Designing a minibinder for a bacterial sigma factor sensor

The site posed a problem of mixed chemistry. Its leucines, isoleucines and phenylalanines lay among many lysines, arginines and glutamates, so a binder had to cover nonpolar surface while accommodating the charges around it. The target was a sensor of an ECF-type sigma factor from a Bacteroidota bacterium, possibly only one domain of it, and the starting design was a 63-residue minibinder with two helices.

Target sequence: MKTFKIKTVLLLAFISLSGITFSQPMGPPPKGKQAQRQEKKENIEAMKVAFITSKLDLTPEEAQKFWPVYNQFTEKMHELRKKRRQDEREAKQNFEEMTDKEAEQAIDNDLAVRQKELDLQKEYNTKFKTVLPLKKVAKLYHAEEQFKMVLLKKLKDKPER

Starting design: MSFPYYSDQEYDEIFERILRERLKELAEEAAKRGTPESRERYEERKKEIYEEVKVYYEFIWSI

The predicted pose of the binder on its target:
Amino acid sequence: MKTFKIKTVLLLAFISLSGITFSQPMGPPPKGKQAQRQEKKENIEAMKVAFITSKLDLTPEEAQKFWPVYNQFTEKMHELRKKRRQDEREAKQNFEEMTDKEAEQAIDNDLAVRQKELDLQKEYNTKFKTVLPLKKVAKLYHAEEQFKMVLLKKLKDKPER
Amino acid sequence: MSFPYYSDQEYDEIFERILRERLKELAEEAAKRGTPESRERYEERKKEIYEEVKVYYEFIWSI
Repeated sequence: MKTFKIKTVLLLAFISLSGITFSQPMGPPPKGKQAQRQEKKENIEAMKVAFITSKLDLTPEEAQKFWPVYNQFTEKMHELRKKRRQDEREAKQNFEEMTDKEAEQAIDNDLAVRQKELDLQKEYNTKFKTVLPLKKVAKLYHAEEQFKMVLLKKLKDKPER
Repeated sequence: MSFPYYSDQEYDEIFERILRERLKELAEEAAKRGTPESRERYEERKKEIYEEVKVYYEFIWSI
């Protein structure tokens, strides 16, 4: 019987942690905090633009053509990833009560969304090649991962107040 | 195509660890002071830390 109790405790802890981390949509923040959140997002966006422009050594002409395409890509990809994360949260919350058919549908849906993410990536890889030299397109994907590391380091560093 | 440095699950675990570590540090600082103002500031700072980590986490998903 200890296995059953351990399994139940782990499930409850996981749900609670997901609730405090990022798995549930939050309502709009209080007014003052909404402006603060928006400013922080704009600062991170400016950091991303500066970082990627520098890492790819974009010329002004390349940057002018690249950024509209890249922004369109990230907007579309964000919506797909948001959907996949929402579907994952729902599946985790309902797992113990799922029928086999519902579980199959959840698996198939996850695969379908992942396929859409790959298809979108392939589509925009083609578009990036029309506005950048091929080696800079390859550098883009490395620069994206490097920027994620910059964000993690910034969060890990103790804030100066 | 470059390989992601971390899986989606690993990013989740990393952000959750960062949140816990920052909240632990905050709790240790609050314990040293123990004044009413320190306790009120502590609750406000908890919310600020959560919101900051959440903004960065959501931004990662846009990349």

All structures and binding effects here were computed, and none was measured. Each candidate was made from the best design so far, the incumbent, and compared with it.

1. Against the target, L19Y/R20K/Y56K made for a far worse predicted binder. Binder L19 and R20 had made no steady contact, whereas Y56, on the second helix, had rested against target I44, L151, K154 and L155. The candidate could not be placed reliably. Putting a charge against that largely nonpolar patch was a plausible cause, though it was not tested alone.

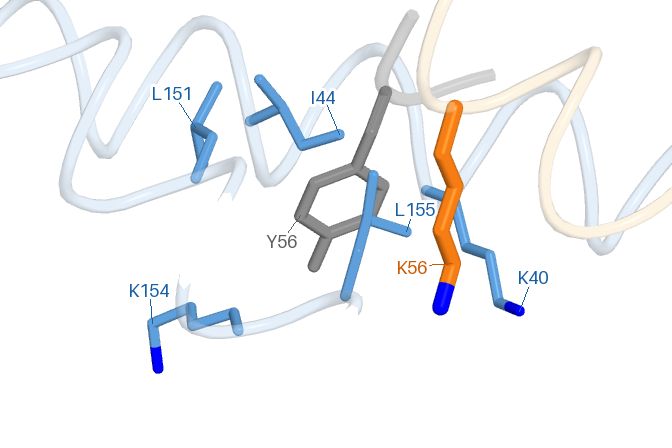
Binder Y56K beside target K40, I44, L151, K154 and L155, with the old side chain gray, the new one orange and target residues blue. These views use one predicted model apiece and draw its polar contacts as dashes; some don't hold up in repeat predictions, and the text doesn't count them.

2. The E52Y/Y56W/Y57F variant was expected to bind far less tightly than the incumbent. Binder Y52 still touched target L155, but W56 lay against target K40, K41, I44 and L155, leaving L151 and K154. Without a hydroxyl, binder F57 lost the hydrogen bond to target R85 and moved from target F22 to L152. The whole binder shifted, and no single substitution could be blamed.

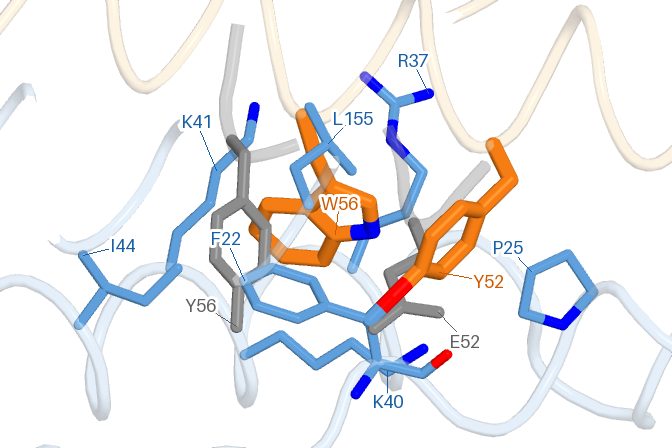
Binder Y56W and E52Y with target F22, R37, K40, K41, I44 and L155.

3. With M1L/E16P/Y56E, binding was predicted to be far poorer. Binder M1 had touched target Y141, and E16 had touched target T21; the candidate had no dependable pose. Proline could have disrupted the first helix, and glutamate brought charge to the nonpolar patch that binder Y56 had covered. Either might have contributed.

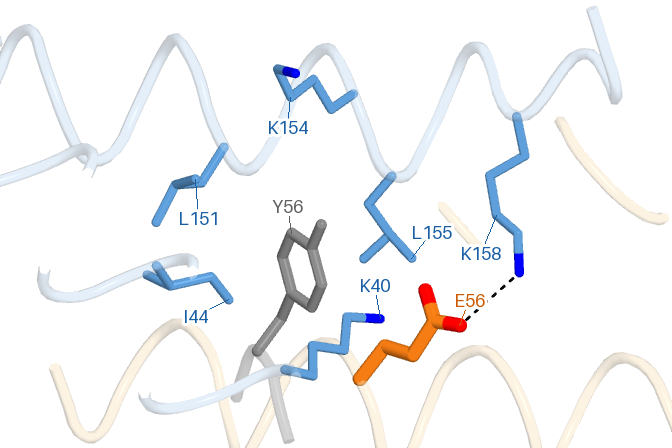
Binder Y56E with target K40, I44, L151, K154, L155 and K158.

4. Y5F left predicted binding about unchanged. In the binder's N-terminal loop, removing the hydroxyl cost a hydrogen bond to target H142. The ring still lay against target E145 and M149, added H142 and Q146, and the backbone bond to E145 survived. The hydroxyl therefore seemed dispensable.

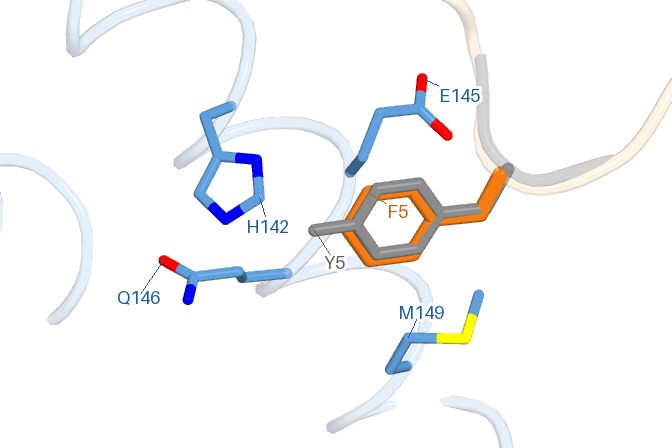
Binder Y5F with target H142, E145, Q146 and M149.

5. The E29L variant was expected to bind more tightly, and it became the incumbent. On the first helix, a salt bridge to target K158 gave way to leucine packing against target E160 and R161. Binder R22 gained a salt bridge to target E160, and binder E25 a hydrogen bond to its backbone, although binder Y57 lost its bond to target R85. Removing an acid may have let the target's tail settle alongside the helix.

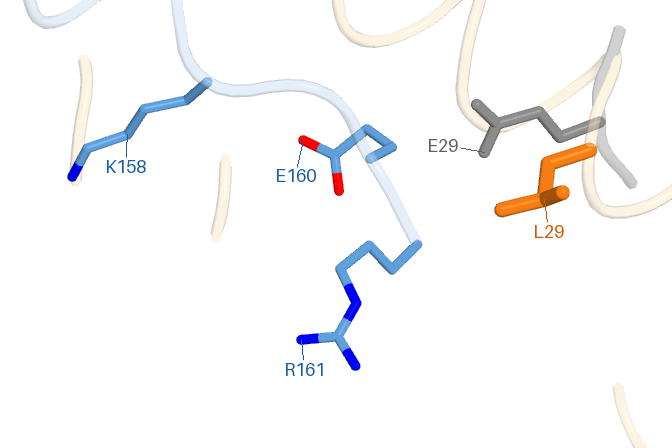
Binder E29L with target K158, E160 and R161.

6. With W61R, binding was predicted to be comparable, and the incumbent stayed. Near the end of the second helix, tryptophan had lain against target R81 and R85. Arginine kept only R85, despite their like charges, and its backbone hydrogen bond moved from R81 to R85. The large ring appeared unnecessary.

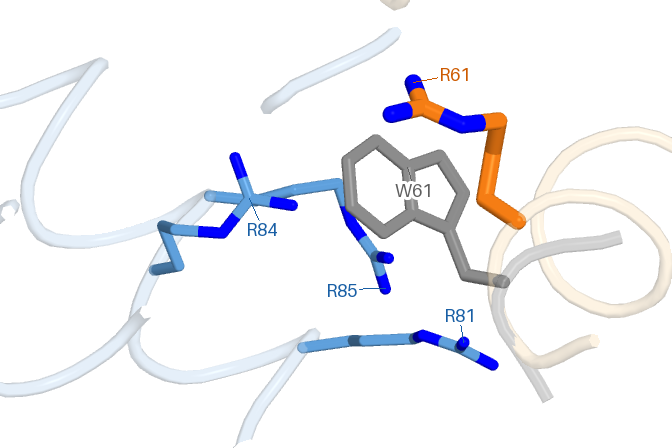
Binder W61R with target R81, R84 and R85.

7. E48A made for an essentially unchanged binder in the prediction. The glutamate, on the second helix, had formed a salt bridge with target K33, while alanine made no lasting contact. That ion pair probably contributed little, as is common for exposed charges that water can solvate.

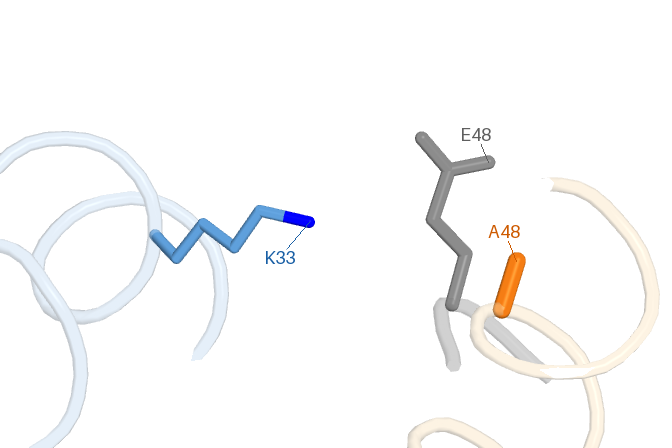
Binder E48A with target K33.

8. The E52Q/F59H/W61V variant was expected to bind less tightly. Binder Q52 kept its packing but lost the salt bridge to target K158. Binder F59 had covered target I44, E45 and K48, whereas the smaller, more polar histidine reached K41 and I44. Binder V61 stayed against target R85. Lost charge pairing and weaker aromatic packing were both possible explanations.

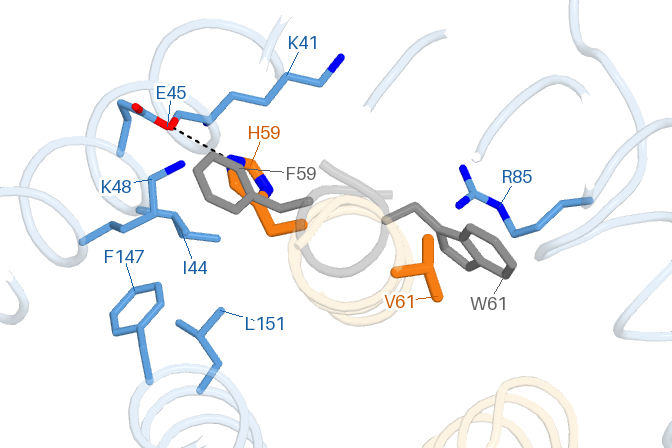
Binder F59H and W61V with target K41, I44, E45, K48, R85, F147 and L151.

9. With R45Q, predicted binding was comparable. This second-helix residue traded a salt bridge to target E160 for a hydrogen bond to the backbone of target R161, and the pose shifted. One polar contact with the tail may have compensated for the other.

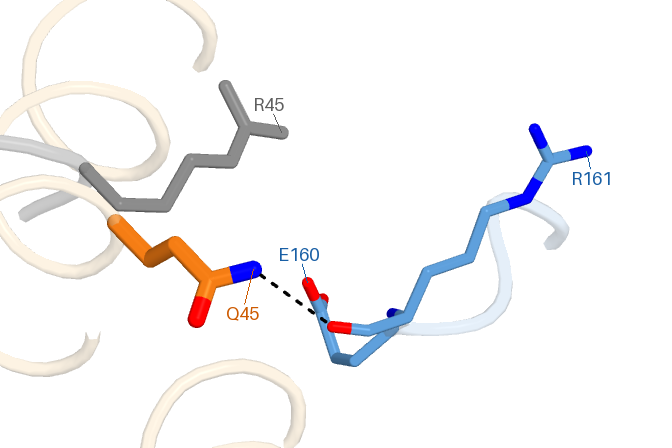
Binder R45Q with target E160 and R161.

10. E51P made for a worse predicted binder. Proline still touched target R37 but could not keep the glutamate's salt bridge, and neighboring binder E52 lost its packing against target L155 and K158. Proline also lacks the amide hydrogen that a helix needs, so distortion of the second helix may have added to the cost.

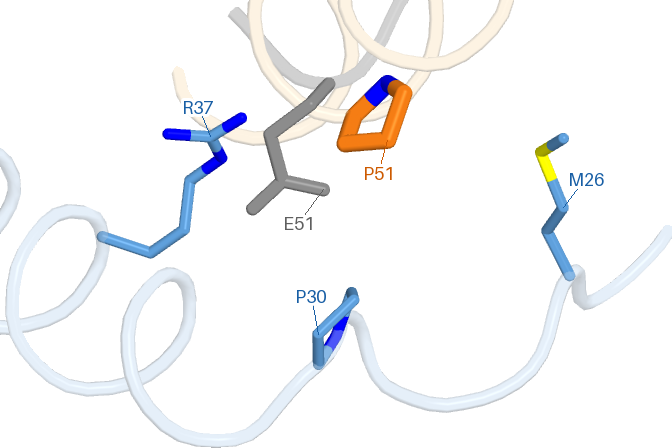
Binder E51P with target M26, P30 and R37.

11. The L19F/E52Y/I60V variant was expected to bind far less tightly, and no trustworthy pose emerged. In the incumbent, binder L19 had touched target F22, E52 had met target L155 and paired with K158, and I60 had lain against target K148 and L151. Every candidate replacing binder E52 fared worse, suggesting that its charge mattered, but each carried other substitutions too.

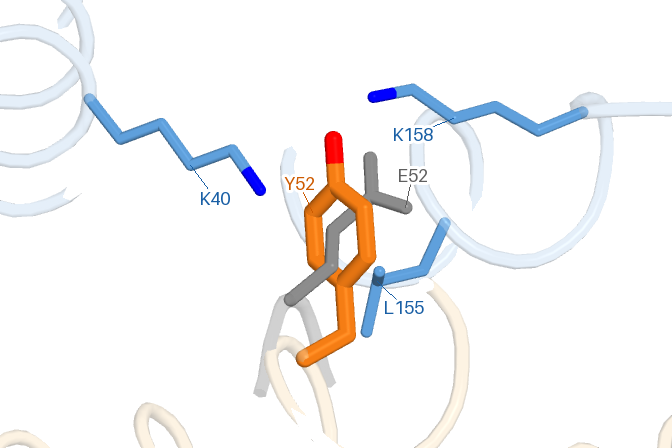
Binder E52Y laid onto the earlier design's pose, with target K40, L155 and K158.

12. With L26F, binding was predicted to be about the same. Leucine on the first helix had only grazed target E160, and phenylalanine packed against it. Meanwhile, binder L29 lost contact with target R161 and binder R45 lost its salt bridge to target E160, perhaps offsetting the added packing.

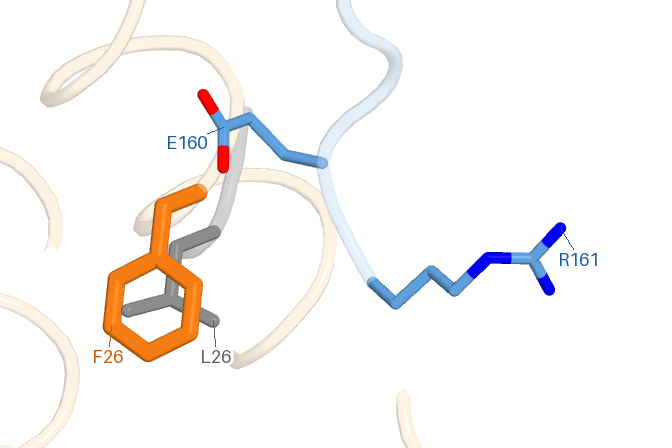
Binder L26F with target E160 and R161.

13. V55W made for a far worse predicted binder. Valine on the second helix had fitted against target M26 and K40, but with tryptophan the binder could not be positioned with confidence. Since this was the only substitution, the likeliest inference was that the space could not hold so large a ring.

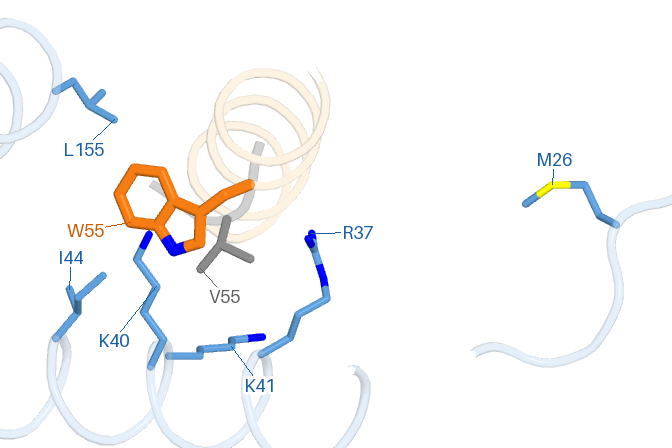
Binder V55W with target M26, R37, K40, K41, I44 and L155.

14. The L26N variant was expected to bind about as well as the incumbent. Like leucine, asparagine only brushed target E160. With aliphatic, aromatic and polar side chains all faring alike, binder position 26 appeared to be peripheral.

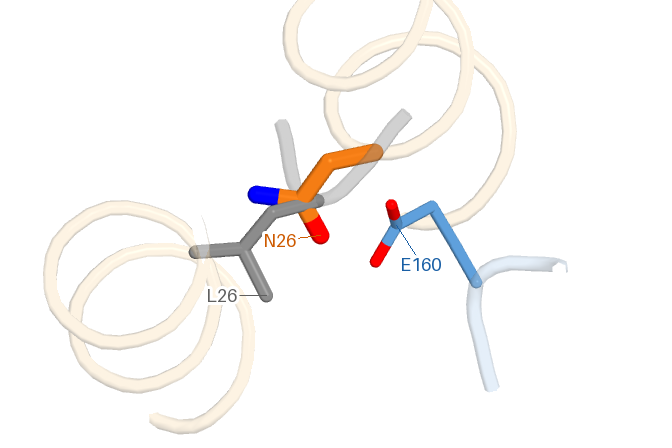
Binder L26N with target E160.

15. With E25R, binding was predicted to be better, and this candidate became the incumbent. The first-helix glutamate had touched target P159 and E160, bonding to the latter's backbone but placing one acid near another. Arginine formed a salt bridge with target E160 and hydrogen bonds to the backbone of target K156 and K158. Its positive charge and several donors probably suited that stretch better.

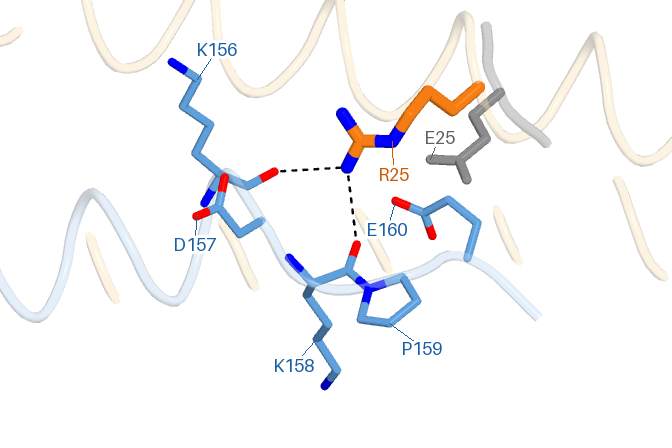
Binder E25R with target K156, D157, K158, P159 and E160.

16. M1G/S2P/W61R made for a better predicted binder, and all three substitutions were kept. Binder M1 had rested on target Y141, which glycine only skimmed. Binder P2 touched target Y141 but lost serine's contact with H142. Binder R61 lay against target R85, as tryptophan had, and binder E58 gained a salt bridge to R85. W61R alone had been neutral in an earlier background, and these contacts did not clearly explain the gain.

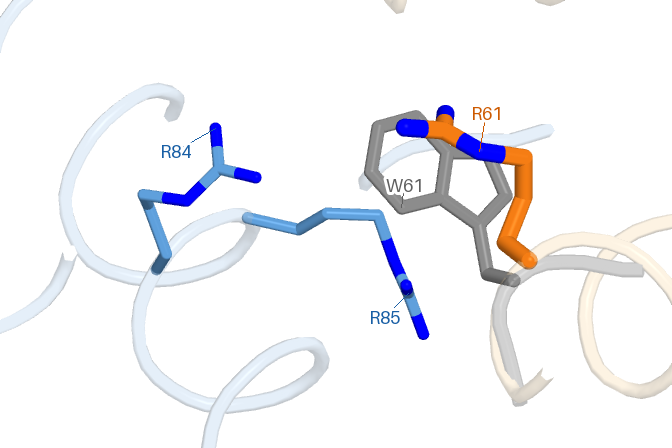
Binder W61R with target R84 and R85.

The best design overall carried M1G/S2P/E25R/E29L/W61R. It was predicted to bind far better than the start, with a confidently modelled interface.

Final design: GPFPYYSDQEYDEIFERILRERLKRLAELAAKRGTPESRERYEERKKEIYEEVKVYYEFIRSI

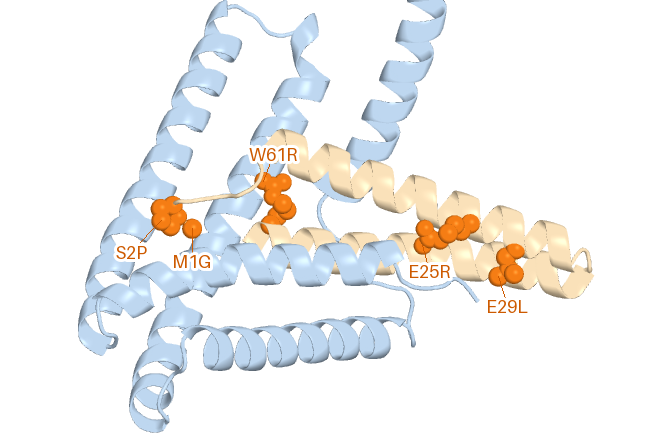
The final complex, with the target pale blue, the binder pale orange and side chains differing from the start as orange spheres.

The predictions favored keeping a nonpolar core. Binder F15, I18, V53, Y56, F59 and I60 together covered target F22, I44, L151, L152 and L155, although their individual contributions were not isolated. Around that core, they favored a compact side chain at binder position 55 and retaining binder E51 and E52, opposite target R37 and K158. The clearest single gains came along the target's tail, from leucine at binder position 29 and arginine at 25. Binder positions 5, 26, 45, 48 and 61 tolerated the single substitutions tried. The predictions argued against tryptophan at binder position 55 and proline at 51 and, less certainly because other substitutions came with them, against charge or extra bulk at 56 and loss of the acid at 52.